# Designing a minibinder against a bacterial flavin reductase domain protein

The target is a bacterial FMN-binding protein with a flavin reductase domain.

Target sequence: MSAIDKLYGPVTIVTVNVEGKMNGITVAWATRVSWHPKIVAVSIGKTRYSRELLDKADKFAVCIMGKGGREVAEYFGTVSGRNVNKFEKISYELSKSGLPIPSGTIAYLECKKTNQVEAGDHIVYFGLVEEEKVLKNEPPLVFGEGQIL

Starting binder: GKFYLRMYVYFGGDDDKLNEKVKKLVKKYAKQGKSDKEIAQKLFEESGEDYDEFAKNKENVKSIKRVIKWKLEE

The predicted pose of the binder on its target:
Amino acid sequence: MSAIDKLYGPVTIVTVNVEGKMNGITVAWATRVSWHPKIVAVSIGKTRYSRELLDKADKFAVCIMGKGGREVAEYFGTVSGRNVNKFEKISYELSKSGLPIPSGTIAYLECKKTNQVEAGDHIVYFGLVEEEKVLKNEPPLVFGEGQIL
Amino acid sequence: GKFYLRMYVYFGGDDDKLNEKVKKLVKKYAKQGKSDKEIAQKLFEESGEDYDEFAKNKENVKSIKRVIKWKLEE
Repeated sequence: MSAIDKLYGPVTIVTVNVEGKMNGITVAWATRVSWHPKIVAVSIGKTRYSRELLDKADKFAVCIMGKGGREVAEYFGTVSGRNVNKFEKISYELSKSGLPIPSGTIAYLECKKTNQVEAGDHIVYFGLVEEEKVLKNEPPLVFGEGQIL
Repeated sequence: GKFYLRMYVYFGGDDDKLNEKVKKLVKKYAKQGKSDKEIAQKLFEESGEDYDEFAKNKENVKSIKRVIKWKLEE
């Protein structure tokens, strides 16, 4: 186990809605990076299909998953959205801006995508937080040391 | 090439090449009549990773079984 594996993070699902096509993908590398303005960063592998949709999106949601959302997070992380509308099988609600918020979410951030930068085999997307909502006051699922804890 | 099955269980299904590789292996072993546990063990053998270490956490065992089920449904 290497020292970098000690960088724990919340299990999130990053969701988009591009011209009516909704998708979501499980991301463990999401963090706050600014107070004023409030900005988050999400890091997504270059070979993931949802990165292509995020490149086209103006907005995305960062959905922080609770302990009751483990199976949902695994589904969004292991089932491809290229050939399947994941939201046909997973319950969700729409945010103010029309972003899908899957079942098991305990808090979410609605973000305007502002820029992106390449970081090795990943692209880091920055989002200006425009709305946020706490749905359930509990700790999130945590990813660390190669697993959901 | 090598792949990291431990990471696939949580994040890998949206990578087209890796997803197709895992799906083909799962379907192959299911056609051979293997149980979900046997399929998981074979996947770890294919990736060169340690199933017994992974399986020490019972939630990981549940996770790989769910992934196997979903790949069979694709």

All structures and binding outcomes here are computed predictions, with no measurements behind them.

## Helix 1 and the adjoining loop

Step 1 changes the binder's Y to F at position 10, in helix 1. The bottom line is that predicted binding is unaffected. The ring still rests against the target's E74, F143 and I148 and loses only Q147, so the hydroxyl appears dispensable. The starting design is kept.

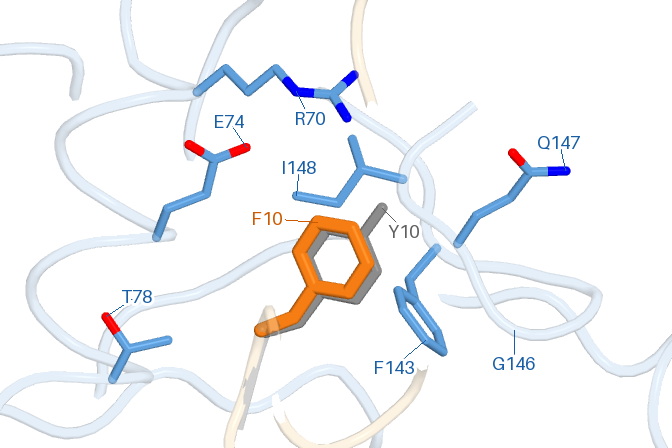
Y to F at position 10 near target E74, F143, Q147 and I148, with the old side chain gray, the new one orange and target residues blue. Each close-up shows one of several predicted models, with close polar atoms joined by dashes; the description keeps to bonds found in a majority of the models.

Step 2 changes Y to L at position 10 and D to E at loop position 14. The variant's predicted affinity increases, making it the best design so far. L10 gives up the target's Q147 but reaches T26 and A73. E14 keeps the aspartate's hydrogen bonds to target Y49 and S50, adds others to N23 and the G81 backbone, and forms a salt bridge with K86. The longer acid plausibly spans this polar site better, though either change could be responsible.

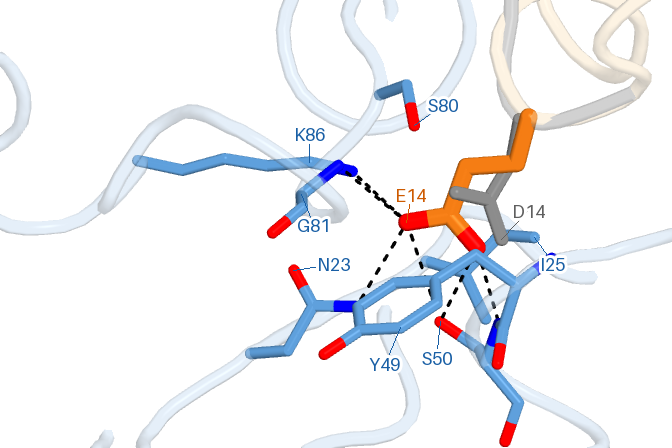
D to E at position 14, with target N23, Y49, S50, G81 and K86.

Step 3 changes L to S at position 10 and K to Q at position 71, in helix 5. The pair is predicted to hurt binding and is dropped. Of the leucine's target partners, the small, polar serine retains only F143, while Q71 loses the lysine's hydrogen bond to the target's T78 backbone. Both losses may contribute.

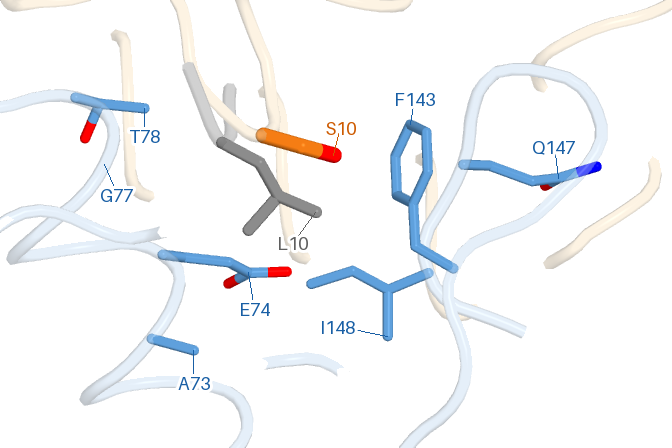
L to S at position 10, with target A73, E74, F143 and I148.

Step 4 changes L to F at position 10. The modelled interface becomes neither stronger nor weaker, so L10 stays. The ring lies against the target's E74, F143 and I148 but misses T26 and A73, while the binder's N57 gains a hydrogen bond to target Q147. In this setting, either hydrophobic side chain seems adequate.

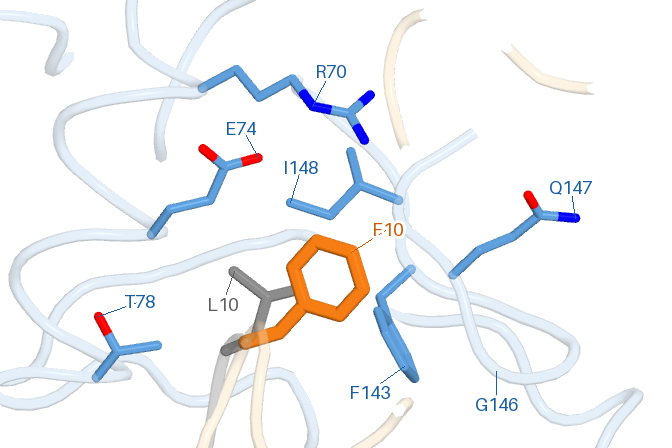
L to F at position 10, with target E74, F143 and I148.

Step 5 changes F to S at position 11 and E to A at position 14, both in the loop. The predicted outcome is a less stable complex, and neither is kept. F11 covers the target's T26, V27, A28 and F143, whereas serine reaches only F143. Alanine cannot make the glutamate's side-chain hydrogen bonds or salt bridge. The binder shifts on the target, probably because the loop is less firmly anchored.

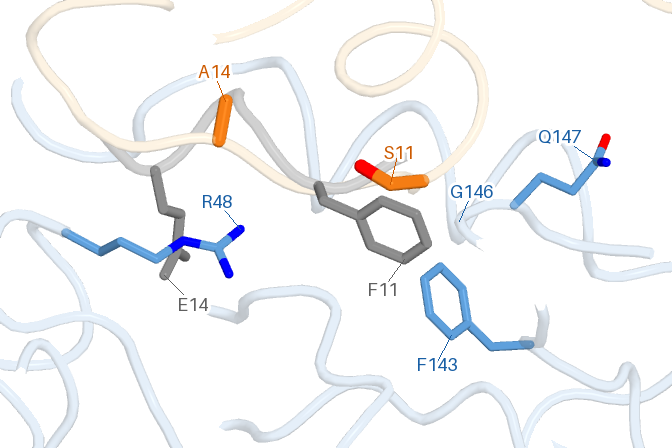
F to S at position 11 and E to A at position 14 near target R48 and F143, with the old binder laid onto the new pose.

## Helix 5 and the region around the loop

Step 6 changes S to N at position 63, in helix 5. The bottom line is poorer predicted binding, so S63 stays. Serine hydrogen-bonds to the target's R70 and E74, while asparagine merely rests against E74. New salt bridges nearby do not make up the difference, which suggests that the shorter polar group fits better.

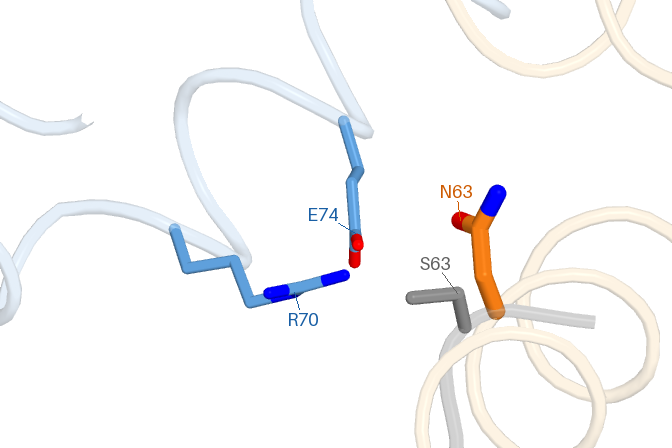
S to N at position 63, with target R70 and E74.

Step 7 changes F to E at position 11 and R to L at position 66, in helix 5. Predicted affinity is maintained, and the best design so far stands. E11 trades the ring's packing for a salt bridge with target R48 and hydrogen bonds to H122 and the G45 backbone. L66 still touches target E71, losing both the salt bridge to E74 and the like-charge approach to R70. Gains and losses may cancel, but position 11 appears able to take a polar residue.

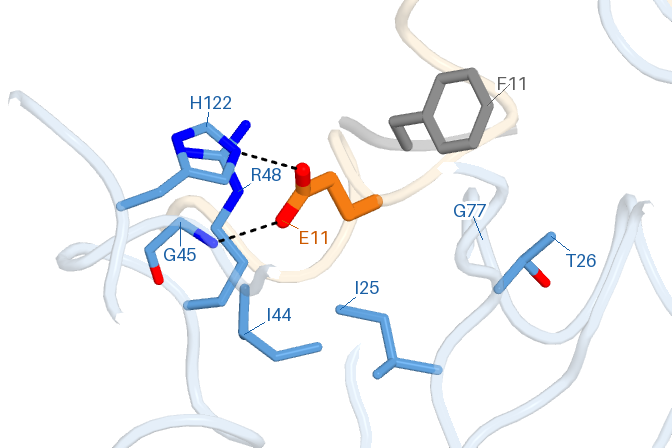
F to E at position 11, with target I25, G45, R48 and H122.

Step 8 changes D to T at loop position 15 and E to K at position 73, in helix 5. Together they are expected to hurt binding and are discarded. D15 hydrogen-bonds to the target's T47 and pairs with R48, which threonine only grazes. The charge reversal at 73 removes a salt bridge with target K89. Each change takes an acid away from a basic partner, a likely reason for the decline.

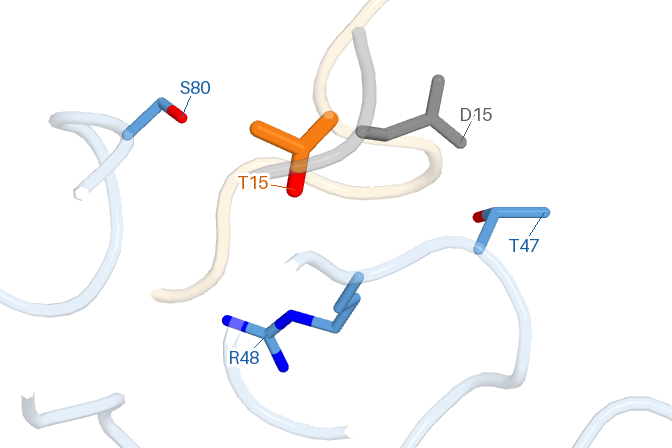
D to T at position 15, with target T47 and R48.

Step 9 changes R to V at position 66. The predicted interface becomes much weaker, and R66 stays. The variant cannot be placed reliably on the target. Losing the salt bridge to target E74 is unlikely to be the whole explanation, since the leucine variant in step 7 also lacks it. Valine's β-branching may suit the helix poorly, or the accompanying E11 may have compensated in that step.

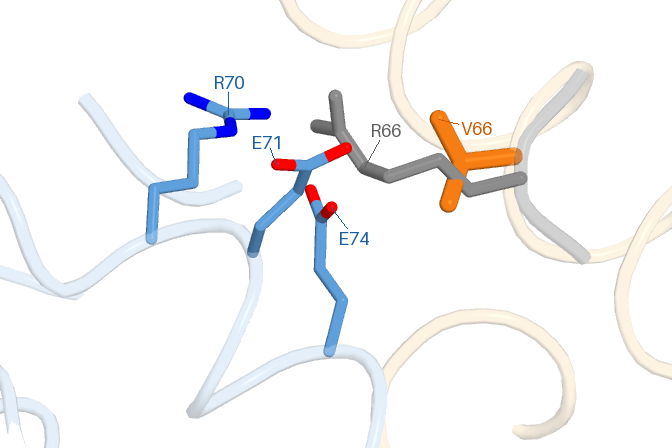
R to V at position 66, with target R70, E71 and E74.

Step 10 changes L to F at position 10 and E to R at position 74, the binder's C-terminus. The pair destabilizes the modelled complex and is set aside. F10 sits as it does in step 4, where it is neutral alone, which points toward the arginine. Yet the binder's E74 only brushes target V79 and its replacement has no lasting partner, so the contacts do not explain the loss.

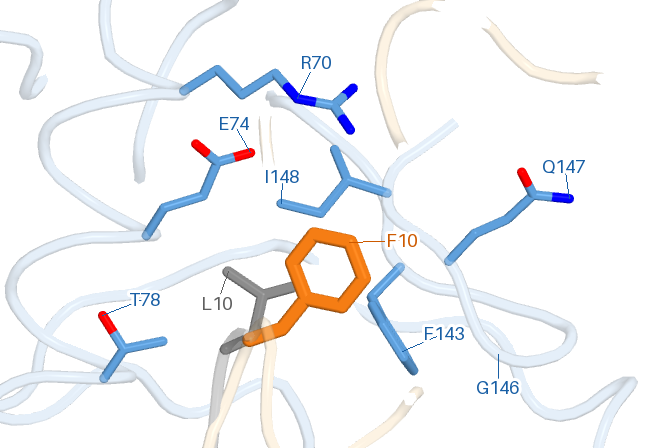
L to F at position 10, with target E74, F143 and I148.

Step 11 changes N to K at position 19, in helix 2, and N to E at position 60, in helix 5. The bottom line is far poorer predicted binding, and both are dropped. N19 lies lightly against the target's T78, and N60 hydrogen-bonds to R70. Glutamate might seem a natural partner for that arginine, but no dependable bound arrangement emerges, leaving the cause unresolved.

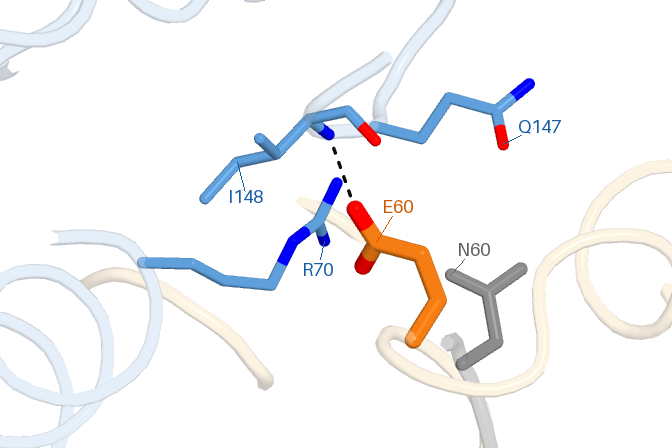
N to E at position 60, with target R70 and Q147.

Step 12 changes D to Q at position 16, in helix 2. The variant's predicted affinity decreases, so D16 remains. The aspartate forms a salt bridge with target R82, whereas neutral glutamine makes only glancing contact with R82 and T47. The neighboring bridge from binder D15 to target R48 also disappears. Negative charge here probably helps seat the loop.

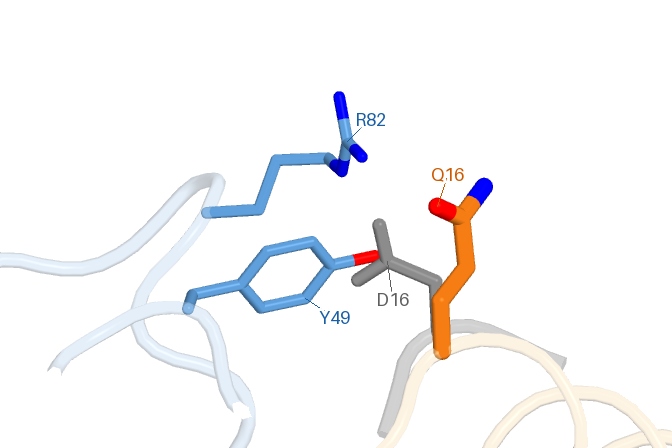
D to Q at position 16, with target Y49 and R82.

## The loop from position 11 to 15

Step 13 changes F to N at position 11. This change is predicted to help binding greatly and gives the new best design so far. Asparagine gives up the ring's packing on target T26, V27, A28 and F143. It keeps the backbone hydrogen bond to R48, touches I25, and adds hydrogen bonds to R48 and the T26 backbone. A compact amide seems to satisfy polar groups that a phenyl ring cannot.

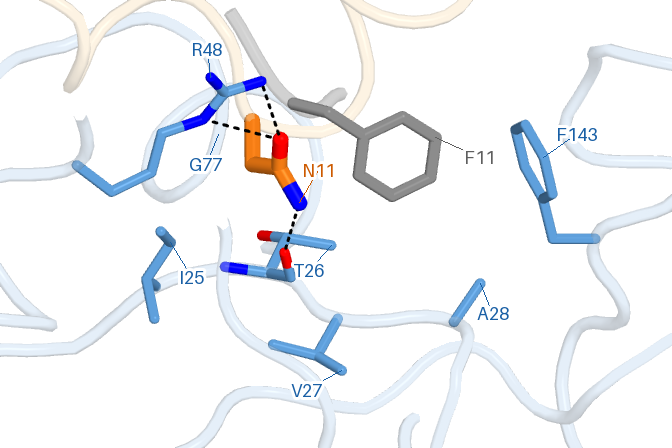
F to N at position 11, with target I25, T26, A28, R48 and F143.

Step 14 changes N to E at position 11 and N to Q at position 60. The interface is expected to become weaker, so both asparagines stay. E11 forms a salt bridge with target R48 but loses the bond to the T26 backbone, and binder D15 loses its own bridge to R48. Q60 keeps a hydrogen bond to target Q147 but not to R70. The acids may compete for R48, although the two changes cannot be separated.

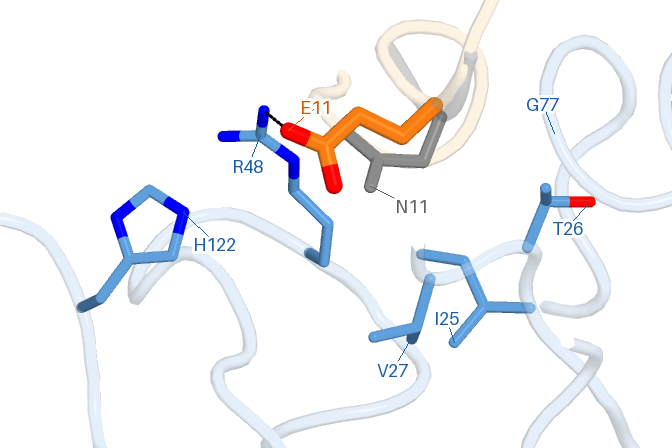
N to E at position 11, with target I25, T26 and R48.

Step 15 changes N to G at position 11 and D to S at position 15. The computed outcome is a strongly destabilized complex, and the pair is discarded. No trustworthy binding mode is found. The changes remove the amide that bonds to target T26 and R48 and the acid that engages T47 and R48, and glycine may also loosen the loop.

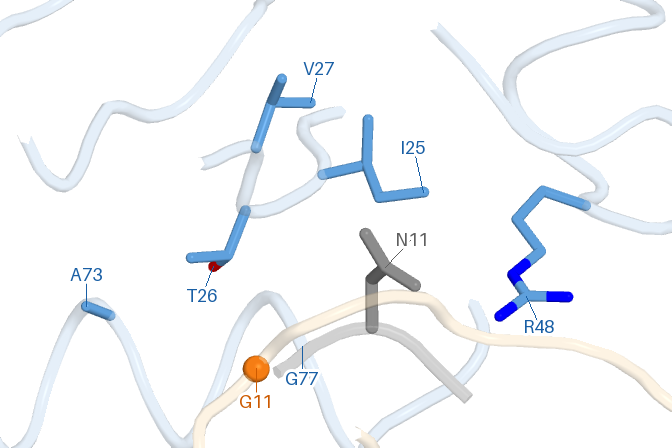
N to G at position 11 near target I25, T26 and R48, with the variant laid onto the earlier design's pose.

Step 16 changes E to P at position 14. The bottom line is much poorer predicted binding, so E14 is retained. The glutamate's links to target N23, Y49, S50 and K86 vanish, leaving only faint contact with R48. Proline lacks both a carboxylate and a backbone NH, and its rigid ring probably distorts the loop.

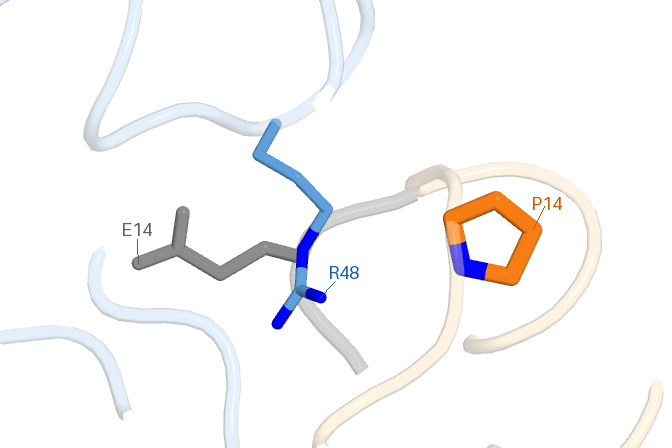
E to P at position 14 beside target R48, with the old binder laid onto the new pose.

## Helix 1 and the interface rim

Step 17 changes L to F at position 10. Predicted affinity increases, and this becomes the best design so far. Leucine contacts the target's T26, A28 and F143, and the ring extends this to V11, V27 and I148. The same change is neutral in step 4, when the binder's F11 occupies much of this patch. Its replacement by asparagine has apparently freed room for F10.

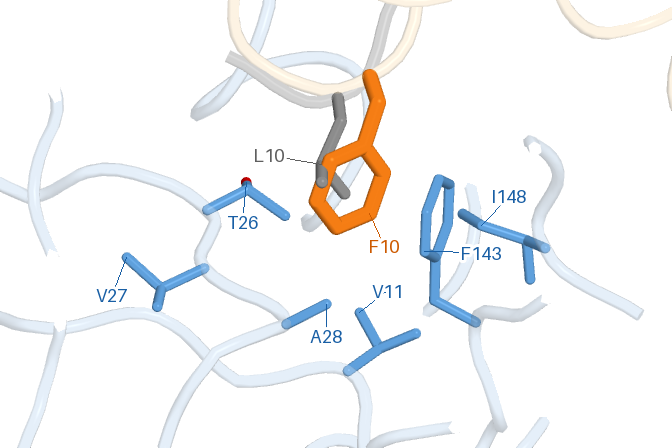
L to F at position 10, with target V11, T26, V27, A28, F143 and I148.

Step 18 changes K to E at position 17, in helix 2, and N to R at loop position 57. The pair is neutral for predicted binding and is not carried forward. Neither residue at 17 engages the target steadily. R57 exchanges a hydrogen bond to target Q147 for packing on L149 and a bond to its backbone, seemingly an even trade.

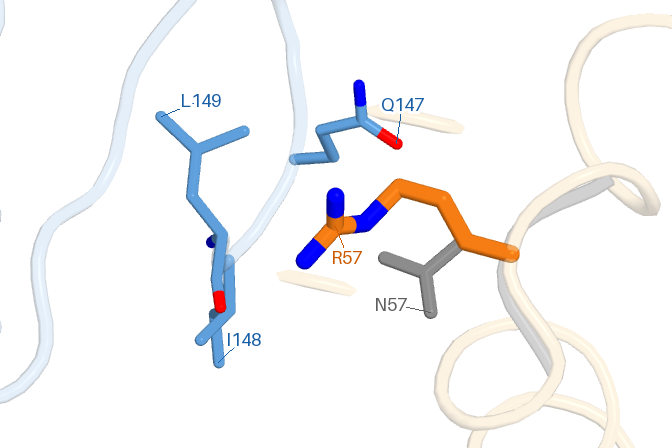
N to R at position 57, with target Q147 and L149.

Step 19 changes Y to S at position 4, near the N-terminus, and Y to F at position 8, in helix 1. The modelled interface becomes stronger, and both changes are kept. Position 4 has no persistent target contact either way. Y8 only skims the target's G77 and T78, while F8 settles against T78. That closer nonpolar fit may help, but an indirect effect of S4 cannot be excluded.

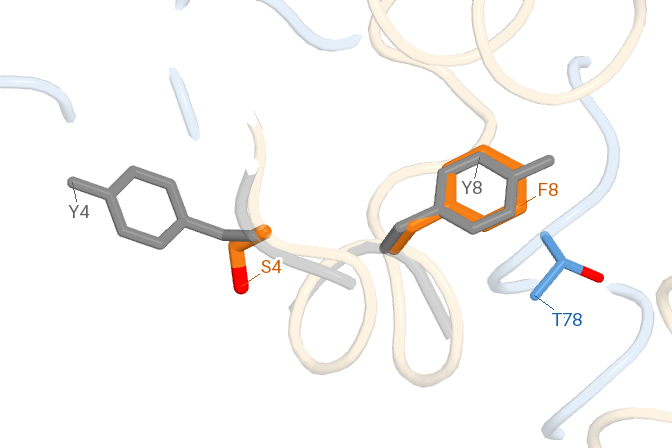
Y to F at position 8 and Y to S at position 4, with target T78.

## The whole interface

The design from step 19 is the best overall, with a confidently modelled interface and far better predicted binding than the start. It carries S4, F8, F10, N11 and E14.

Final binder: GKFSLRMFVFNGGEDDKLNEKVKKLVKKYAKQGKSDKEIAQKLFEESGEDYDEFAKNKENVKSIKRVIKWKLEE

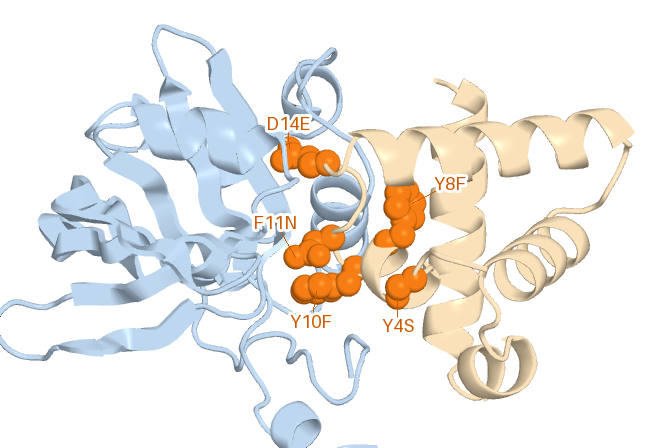
The final complex, with the target pale blue, the binder pale orange and side chains that differ from the start as orange spheres.

The predictions favor a polar, acidic binder loop beside a hydrophobic anchor. F10 covers the target patch formed by V11, T26, V27, A28, F143 and I148, and it outperforms leucine once position 11 is asparagine. N11 bonds to target R48 and the T26 backbone. E14 links target N23, Y49, S50 and K86, while D15 and D16 meet T47 and R82. The binder's G12 and G13 bond backbone to backbone with target G77, and its F8, V67 and W70 pack around target E74 to V79, although of these only position 8 is varied.

In helix 5, the predictions favor keeping the small, polar S63 and the long R66 against target E74, and the acid at 73 opposite target K89. They disfavor proline at 14, glutamine at 16, asparagine at 63 and valine at 66. Shrinking the side chain at 10, placing serine or glycine at 11, and removing the acid at 15 also look unfavorable, though that evidence comes only from paired changes.